The surface this binder covers on coenzyme PQQ synthesis protein D is a stretch of β-strands and their neighbouring loops, where a hydrophobic patch of valine, isoleucine and leucine lies among charged, mostly acidic, side chains. The binder is a helical miniprotein of 94 residues. However plausible they look, the structures and binding effects described here are all computed, not measured.

Target sequence: MEQKINIKNTYCQSEDVVAREIHGEFIIIPITSGIGDLEDELYTLNETGKNIWDRLDGKKSLKEIAMELSKEFDAPLEEIEKDVAGLTEELLVRRIVLEV

Starting binder: SYENMSPEEIVHAVKEIFENKSDEEIIESMKEILKEAKPKARLAALKLLHRLIKDMPIERAKKMVEIYEYLKEIDKEKGEKLLKKYKKYIKENQ

Predicted starting complex, target first:
């Protein structure tokens, strides 16, 4: 069964990560065996990515998250939707985020 | 003790150790973490260590070799792999 991002669906942070700000960067540390070895084991988020990440709570859809961020940052919804969908897909492939 | 710390608590501890302790104290504290932490917490500590090595001046990073050699003593396969990556990084950034 293939898995695809749907802007109307909900996603949540995996319990199998540690997410923390270290030296001014927000990093996500997977704590279980995953794809690859130690070389590609941390994922770093910029400020936009952190704002999306903080809202991936298994309750809000990606569309709702995008609407909140568009309003908060006074930015075009279409652009925010692309950012939200794109990041969530990257995190989903890495199992840092899960579809609810 | 580190044995009962969650991965999140260990990550916090590693951050505090690197921010507040001398290099000698960092080395000894990291060895204690590697010895005592449960597997998931140990993995989180190792990933953070390797990342922090890349954020520090190269001369400081060189001092941390003892942590990697200790890892080899307690987990030969993972320690050899990570020590190899560390040495490659040091060589390329001297």
């Amino acid at each position: 069964m293939e898995q695809k991002i749907n802007i109307k669906n909900t996603y949540c942070q995996s319990e199998d990560v540690v997410a923390r700000e270290i030296h001014g960067e927000f990093i996500i540390i997977p704590i279980t065996s995953g794809i690859g070895d130690l070389e590609d084991e941390l994922y770093t988020l910029n400020e936009t990515g952190k704002n999306i990440w903080d809202r991936l709570d298994g309750k809000k859809s990606l569309k709702e998250i995008a609407m909140e961020l568009s309003k908060e940052f006074d930015a075009p919804l279409e652009e925010i939707e692309k950012d939200v969908a794109g990041l969530t897909e990257e995190l989903l492939v890495r199992r840092i985020v899960l579809e609810v | 003790s580190y044995e009962n710390m969650s991965p999140e608590e260990i990550v916090h501890a590693v951050k505090e150790i690197f921010e507040n302790k001398s290099d000698e104290e960092i080395i000894e504290s990291m060895k204690e973490i590697l010895k005592e932490a449960k597997p998931k917490a140990r993995l989180a500590a190792l990933k953070l260590l390797h990342r922090l090595i890349k954020d520090m001046p190269i001369e400081r990073a060189k001092k941390m070799v003892e942590i990697y050699e200790y890892l080899k003593e307690i987990d030969k396969e993972k320690g050899e792999k990570l020590l190899k990556k560390y040495k490659k990084y040091i060589k390329e950034n001297q």

From binder helix 1, Pro7, Glu8, Val11, His12 and Lys15 cover the target's Val18, Arg20, Ile22, Ile29 and Ile31. Helix 3 packs Leu43 and Leu48 against the hydrophobic patch, while its Lys40, Lys47 and Arg51 form salt bridges with target Asp16, Glu41 and Glu25, respectively. Leu82 and Lys85 of helix 5 reach a target loop. Each candidate is built on the best design so far, initially this one.

For P7F/K47R, the predicted consequence for complex formation is a large loss. Binder Pro7 originally rests on target Ile31, while Lys47 lies across the target's Ile29, Leu38 and Leu42, pairs with Glu41 and hydrogen-bonds to the Pro30 backbone. The candidate has no reliable bound structure, so neither replacement can be singled out.

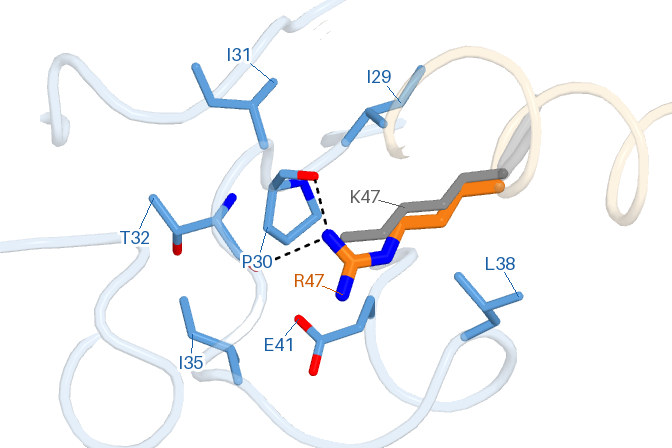
K47R near target Ile29, Pro30 and Glu41, with the old side chain gray, the new one orange and target residues blue. Throughout, dashed lines are the polar contacts of just the one model drawn; the text goes by what most predictions agree on, which may be fewer bonds.

As for K47I/K85N, the binder is predicted to bind far worse. Isoleucine cannot reproduce Lys47's polar contacts, and asparagine lacks the charge that pairs Lys85 with target Asp37. Losing those links is a plausible cause, although the placement is too uncertain to check.

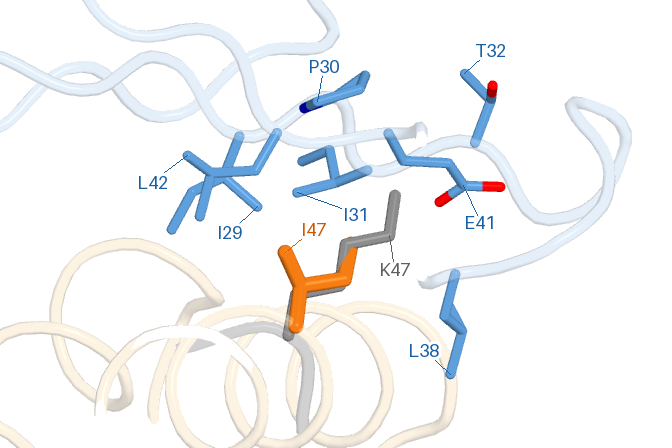
K47I beside target Pro30, Glu41 and Leu42.

Set against the best design so far, E8W/D55T has inferior predicted binding. Tryptophan keeps Glu8's contact with target Val18 and extends to Arg20, while threonine in helix 3 gives up Asp55's faint touch on target His23. The contacts don't readily explain the decline.

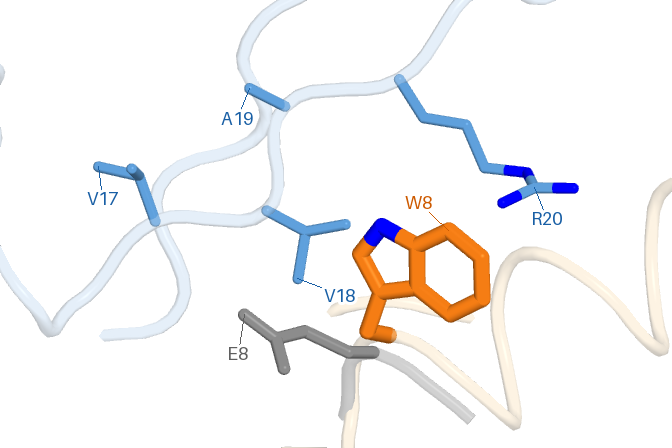
E8W beside target Val18 and Arg20.

Carrying E8L/H12Y, the binder is expected to bind far more weakly, and no convincing complex emerges. The replacements remove an acid near target Arg20 and the histidine that hydrogen-bonds to it, which may leave that arginine poorly accommodated.

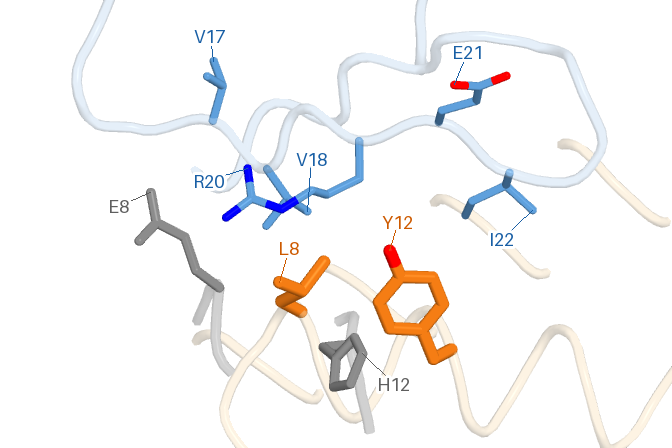
E8L/H12Y near target Val18, Arg20 and Ile22.

Against the target, A44Q/K47N performs far worse in the predictions. Ala44 in binder helix 3 just brushes target Ile29 and Ile31, so glutamine may crowd a nonpolar spot. Asparagine is probably too short to substitute for Lys47. There is no dependable structure to confirm either idea.

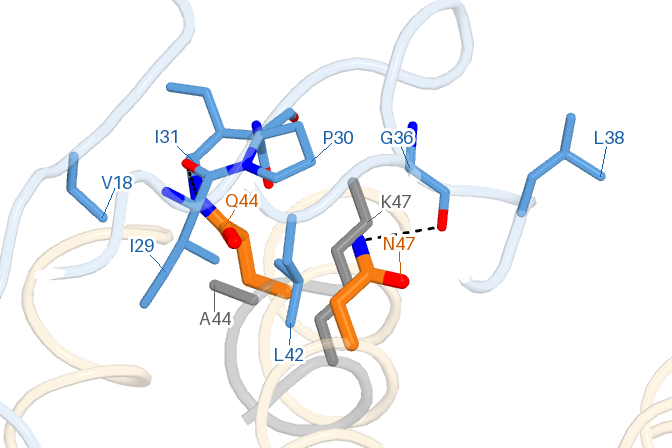
A44Q/K47N among target Ile29, Pro30, Ile31 and Leu42.

V11W/K85H brings a large computed loss in complex formation and leaves the binding geometry unresolved. Binder Val11 nestles among target Val18, Arg20 and Ile29, where an indole may not fit. Histidine, mostly neutral, is also an unlikely stand-in for Lys85 opposite target Asp37.

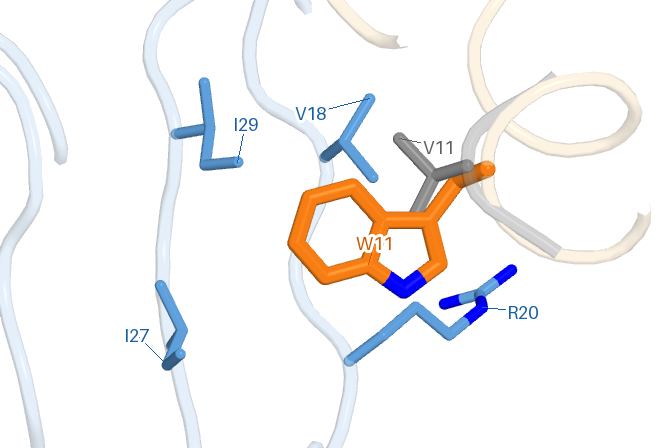
V11W facing target Val18, Arg20 and Ile29.

With P7L/K15S, predicted binding ends up worse. Leucine still meets target Ile31, but serine only grazes Arg20 and Ile22, whereas Lys15's long chain lies against Ile22. Binder Leu43 also leaves target Ile31. The lost packing seems to outweigh a new hydrogen bond from binder Asp55 to target His23.

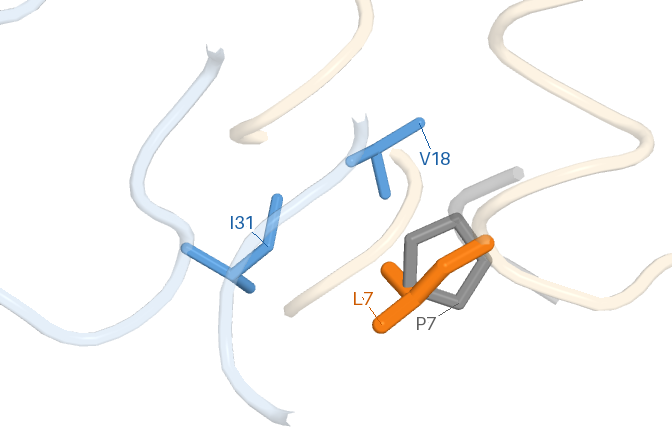
P7L beside target Val18 and Ile31.

Compared with the best design so far, V11E/R51F shows far inferior modelled binding, with no trustworthy placement. Glutamate puts a charge into Val11's largely hydrophobic seat, and phenylalanine cannot keep Arg51's salt bridge to target Glu25. Either could be costly.

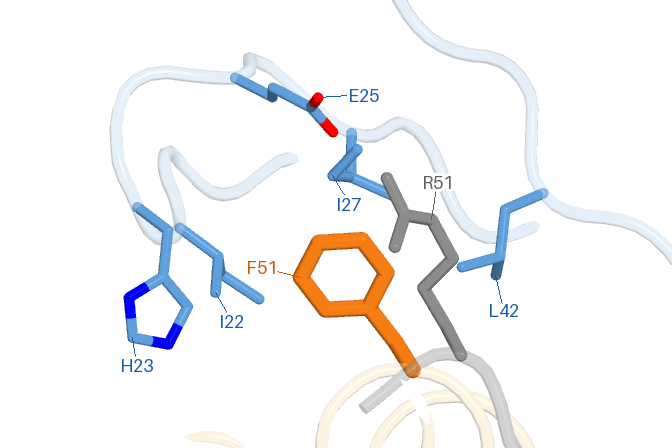
R51F near target Glu25, Ile27 and Leu42.

Carrying A44L/K81L, the binder is predicted to bind much worse. Lys81 in helix 5 has no lasting target contact, so suspicion falls on position 44, beside target Ile29 and Ile31. Leucine, like glutamine earlier, may simply be too big, though the complex is too uncertain to show it.

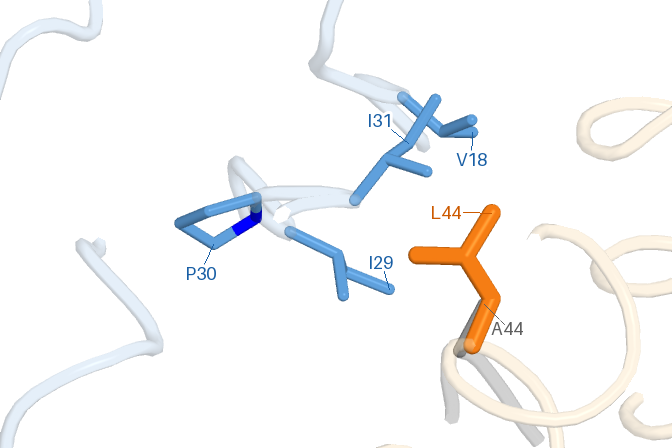
A44L facing target Ile29 and Ile31.

P7D/K47R performs far below the best design so far in computed binding and yields no credible bound arrangement. Aspartate looks a poor partner for target Ile31, Pro7's neighbour, but the simultaneous change to Lys47 again prevents assigning blame.

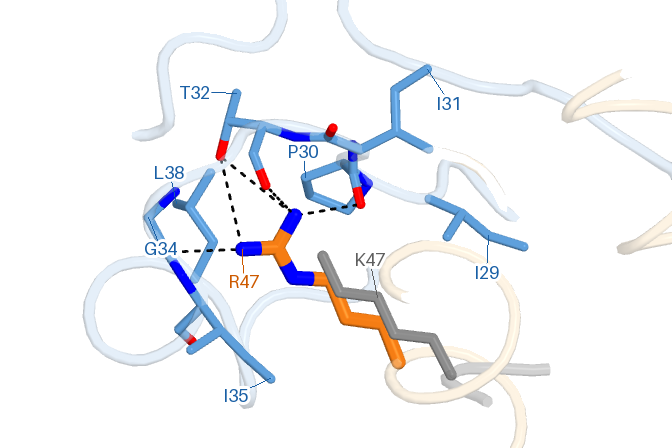
K47R alongside target Ile29, Pro30, Ile31 and Thr32.

The predicted effect of P7V/R51Y on complex formation is a loss. Valine touches target Val18 as well as Ile31. Tyrosine keeps target Leu42 and adds Ile27, but reduces the Glu25 salt bridge to a hydrogen bond. Binder Glu8 gains a salt bridge to target Arg20, while Lys40 loses its own to target Asp16. Helix 3's charge pairs may be worth more than the extra packing.

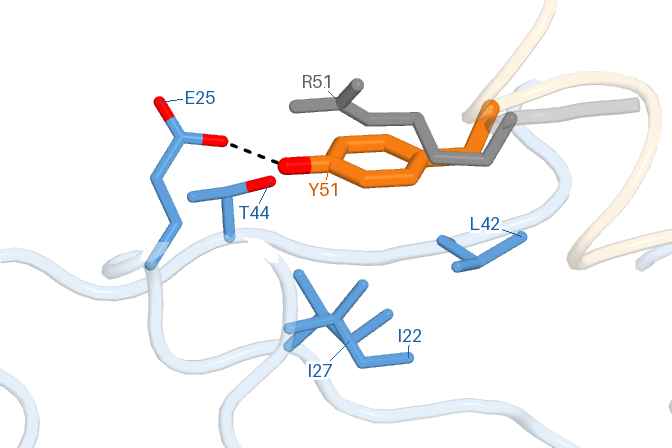
R51Y beside target Glu25, Ile27 and Leu42.

As for E8D/K81Y, the binder is expected to bind about as well as before. Aspartate trades packing on target Val18 for a salt bridge with Arg20, and tyrosine brings the idle position 81 onto target Leu38. Binder Leu43 and Lys78 also pick up loop contacts. These additions bring no clear benefit, and the starting design stays.

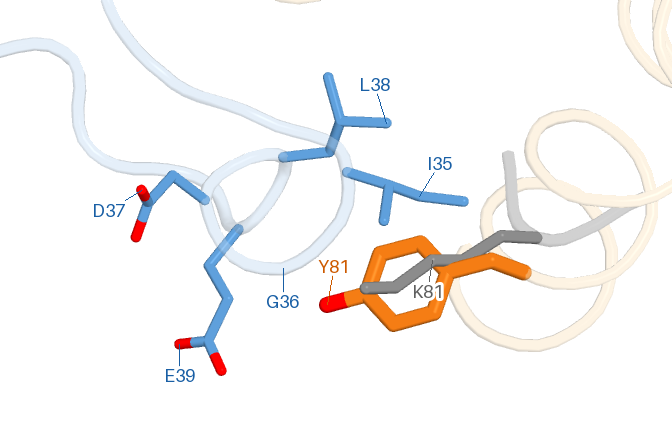
K81Y near target Ile35 and Leu38.

Set against that design, E8W/L43F is far inferior in predicted binding and cannot be placed with confidence. Glu8 and Leu43 originally contact target Val18 and Ile31, respectively. E8W fares less badly alongside D55T, which suggests that an aromatic ring at position 43 adds trouble.

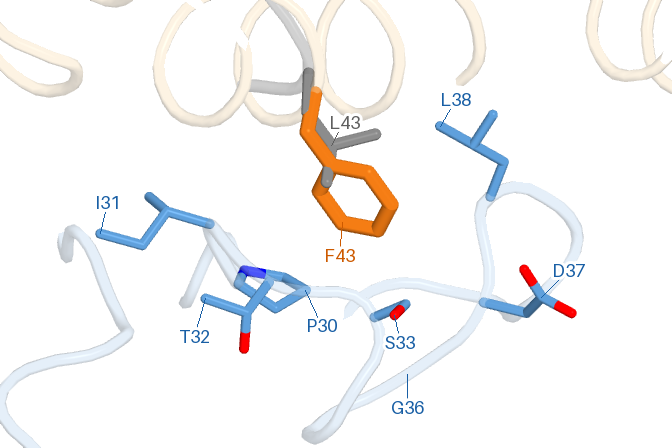
L43F near target Ile31, Thr32 and Leu38.

Carrying K47R/L82W, the binder is predicted to bind better, and both replacements go forward. Arginine retains lysine's hydrogen bond to the target's Pro30 backbone, adds one to the Thr32 backbone and pairs with Asp40 instead of Glu41. Its guanidinium can donate in several directions, which plausibly suits this loop. Trp82 loses leucine's contact with target Leu38 and finds no steady substitute. Binder Leu43, Leu48 and Asp55 gain contacts with target Thr32, Ile29 and His23, respectively. The earlier K47R failures may therefore stem from position 7, although Trp82 could be helping indirectly here.

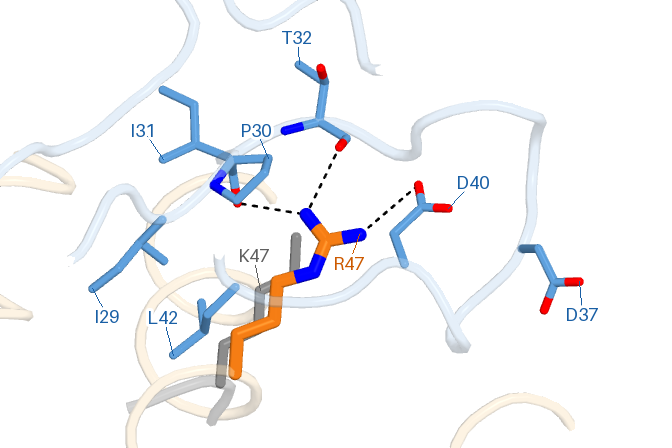
K47R among target Pro30, Thr32, Asp40 and Leu42.

L43I/R47Q performs worse in modelled binding than this new best design. Isoleucine keeps target Ile31 but lets go of Thr32. Glutamine hydrogen-bonds to target Glu41, sacrificing arginine's backbone bonds and Asp40 salt bridge. Gains elsewhere, including binder Lys54 pairing with target Glu39, apparently do not compensate.

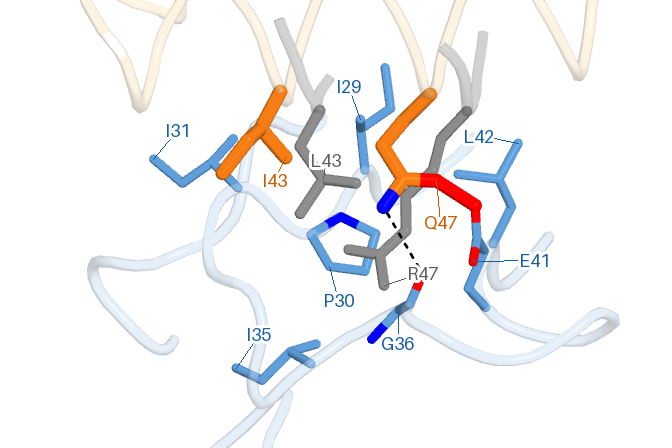
L43I/R47Q near target Ile29, Ile31, Glu41 and Leu42.

For H12D/D55R, the predicted consequence for complex formation is a gain, and both replacements are kept. His12 has no steady contact in this background, whereas aspartate forms a salt bridge with target Arg20. Arg55 exchanges aspartate's hydrogen bond to target His23 for a salt bridge with Glu25. Binder Val11 gains packing on target Arg20 and Lys15 bonds to the target's Glu21 backbone, though Arg47 leaves target Ile29. Better charge matching is the likely explanation, with each replacement's share unknown.

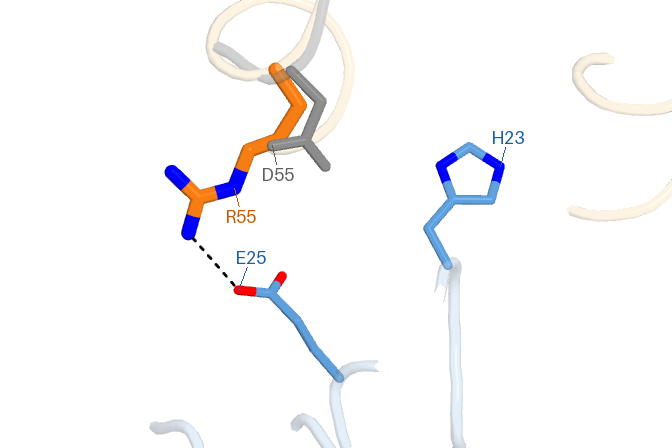
D55R beside target His23 and Glu25.

The best design overall carries H12D/K47R/D55R/L82W, with a confidently modelled interface and far better predicted binding than the start.

Final binder: SYENMSPEEIVDAVKEIFENKSDEEIIESMKEILKEAKPKARLAALRLLHRLIKRMPIERAKKMVEIYEYLKEIDKEKGEKWLKKYKKYIKENQ

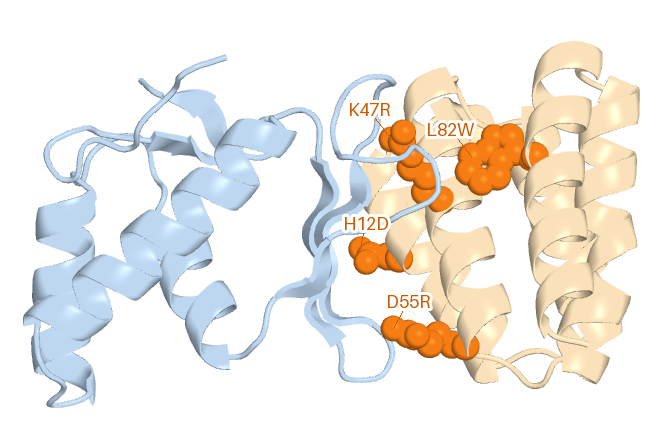
The final complex, with the target pale blue, the binder pale orange and the side chains of H12D/K47R/D55R/L82W as orange spheres.

Against this target, the predictions favor modestly sized nonpolar side chains over the hydrophobic patch: binder Pro7, Val11, Leu43 and Leu48, with a small Ala44. Around them they favor complementary charges, with Asp12 facing target Arg20, Lys40 facing target Asp16, and Arg51 and Arg55 facing target Glu25. Long hydrogen-bond donors suit binder positions 15 and 47. In the final complex, Lys15 reaches the target backbone at Glu21, and Arg47 at Pro30 and Thr32, without the Asp40 salt bridge. Helix 5 appears to contribute less directly.

Since every candidate pairs two replacements, these preferences are inferences. The predictions argue against bulk or charge at binder positions 7 and 11, larger residues at 43 and 44, shorter neutral ones at 15 and 47, and aromatics in place of Arg51.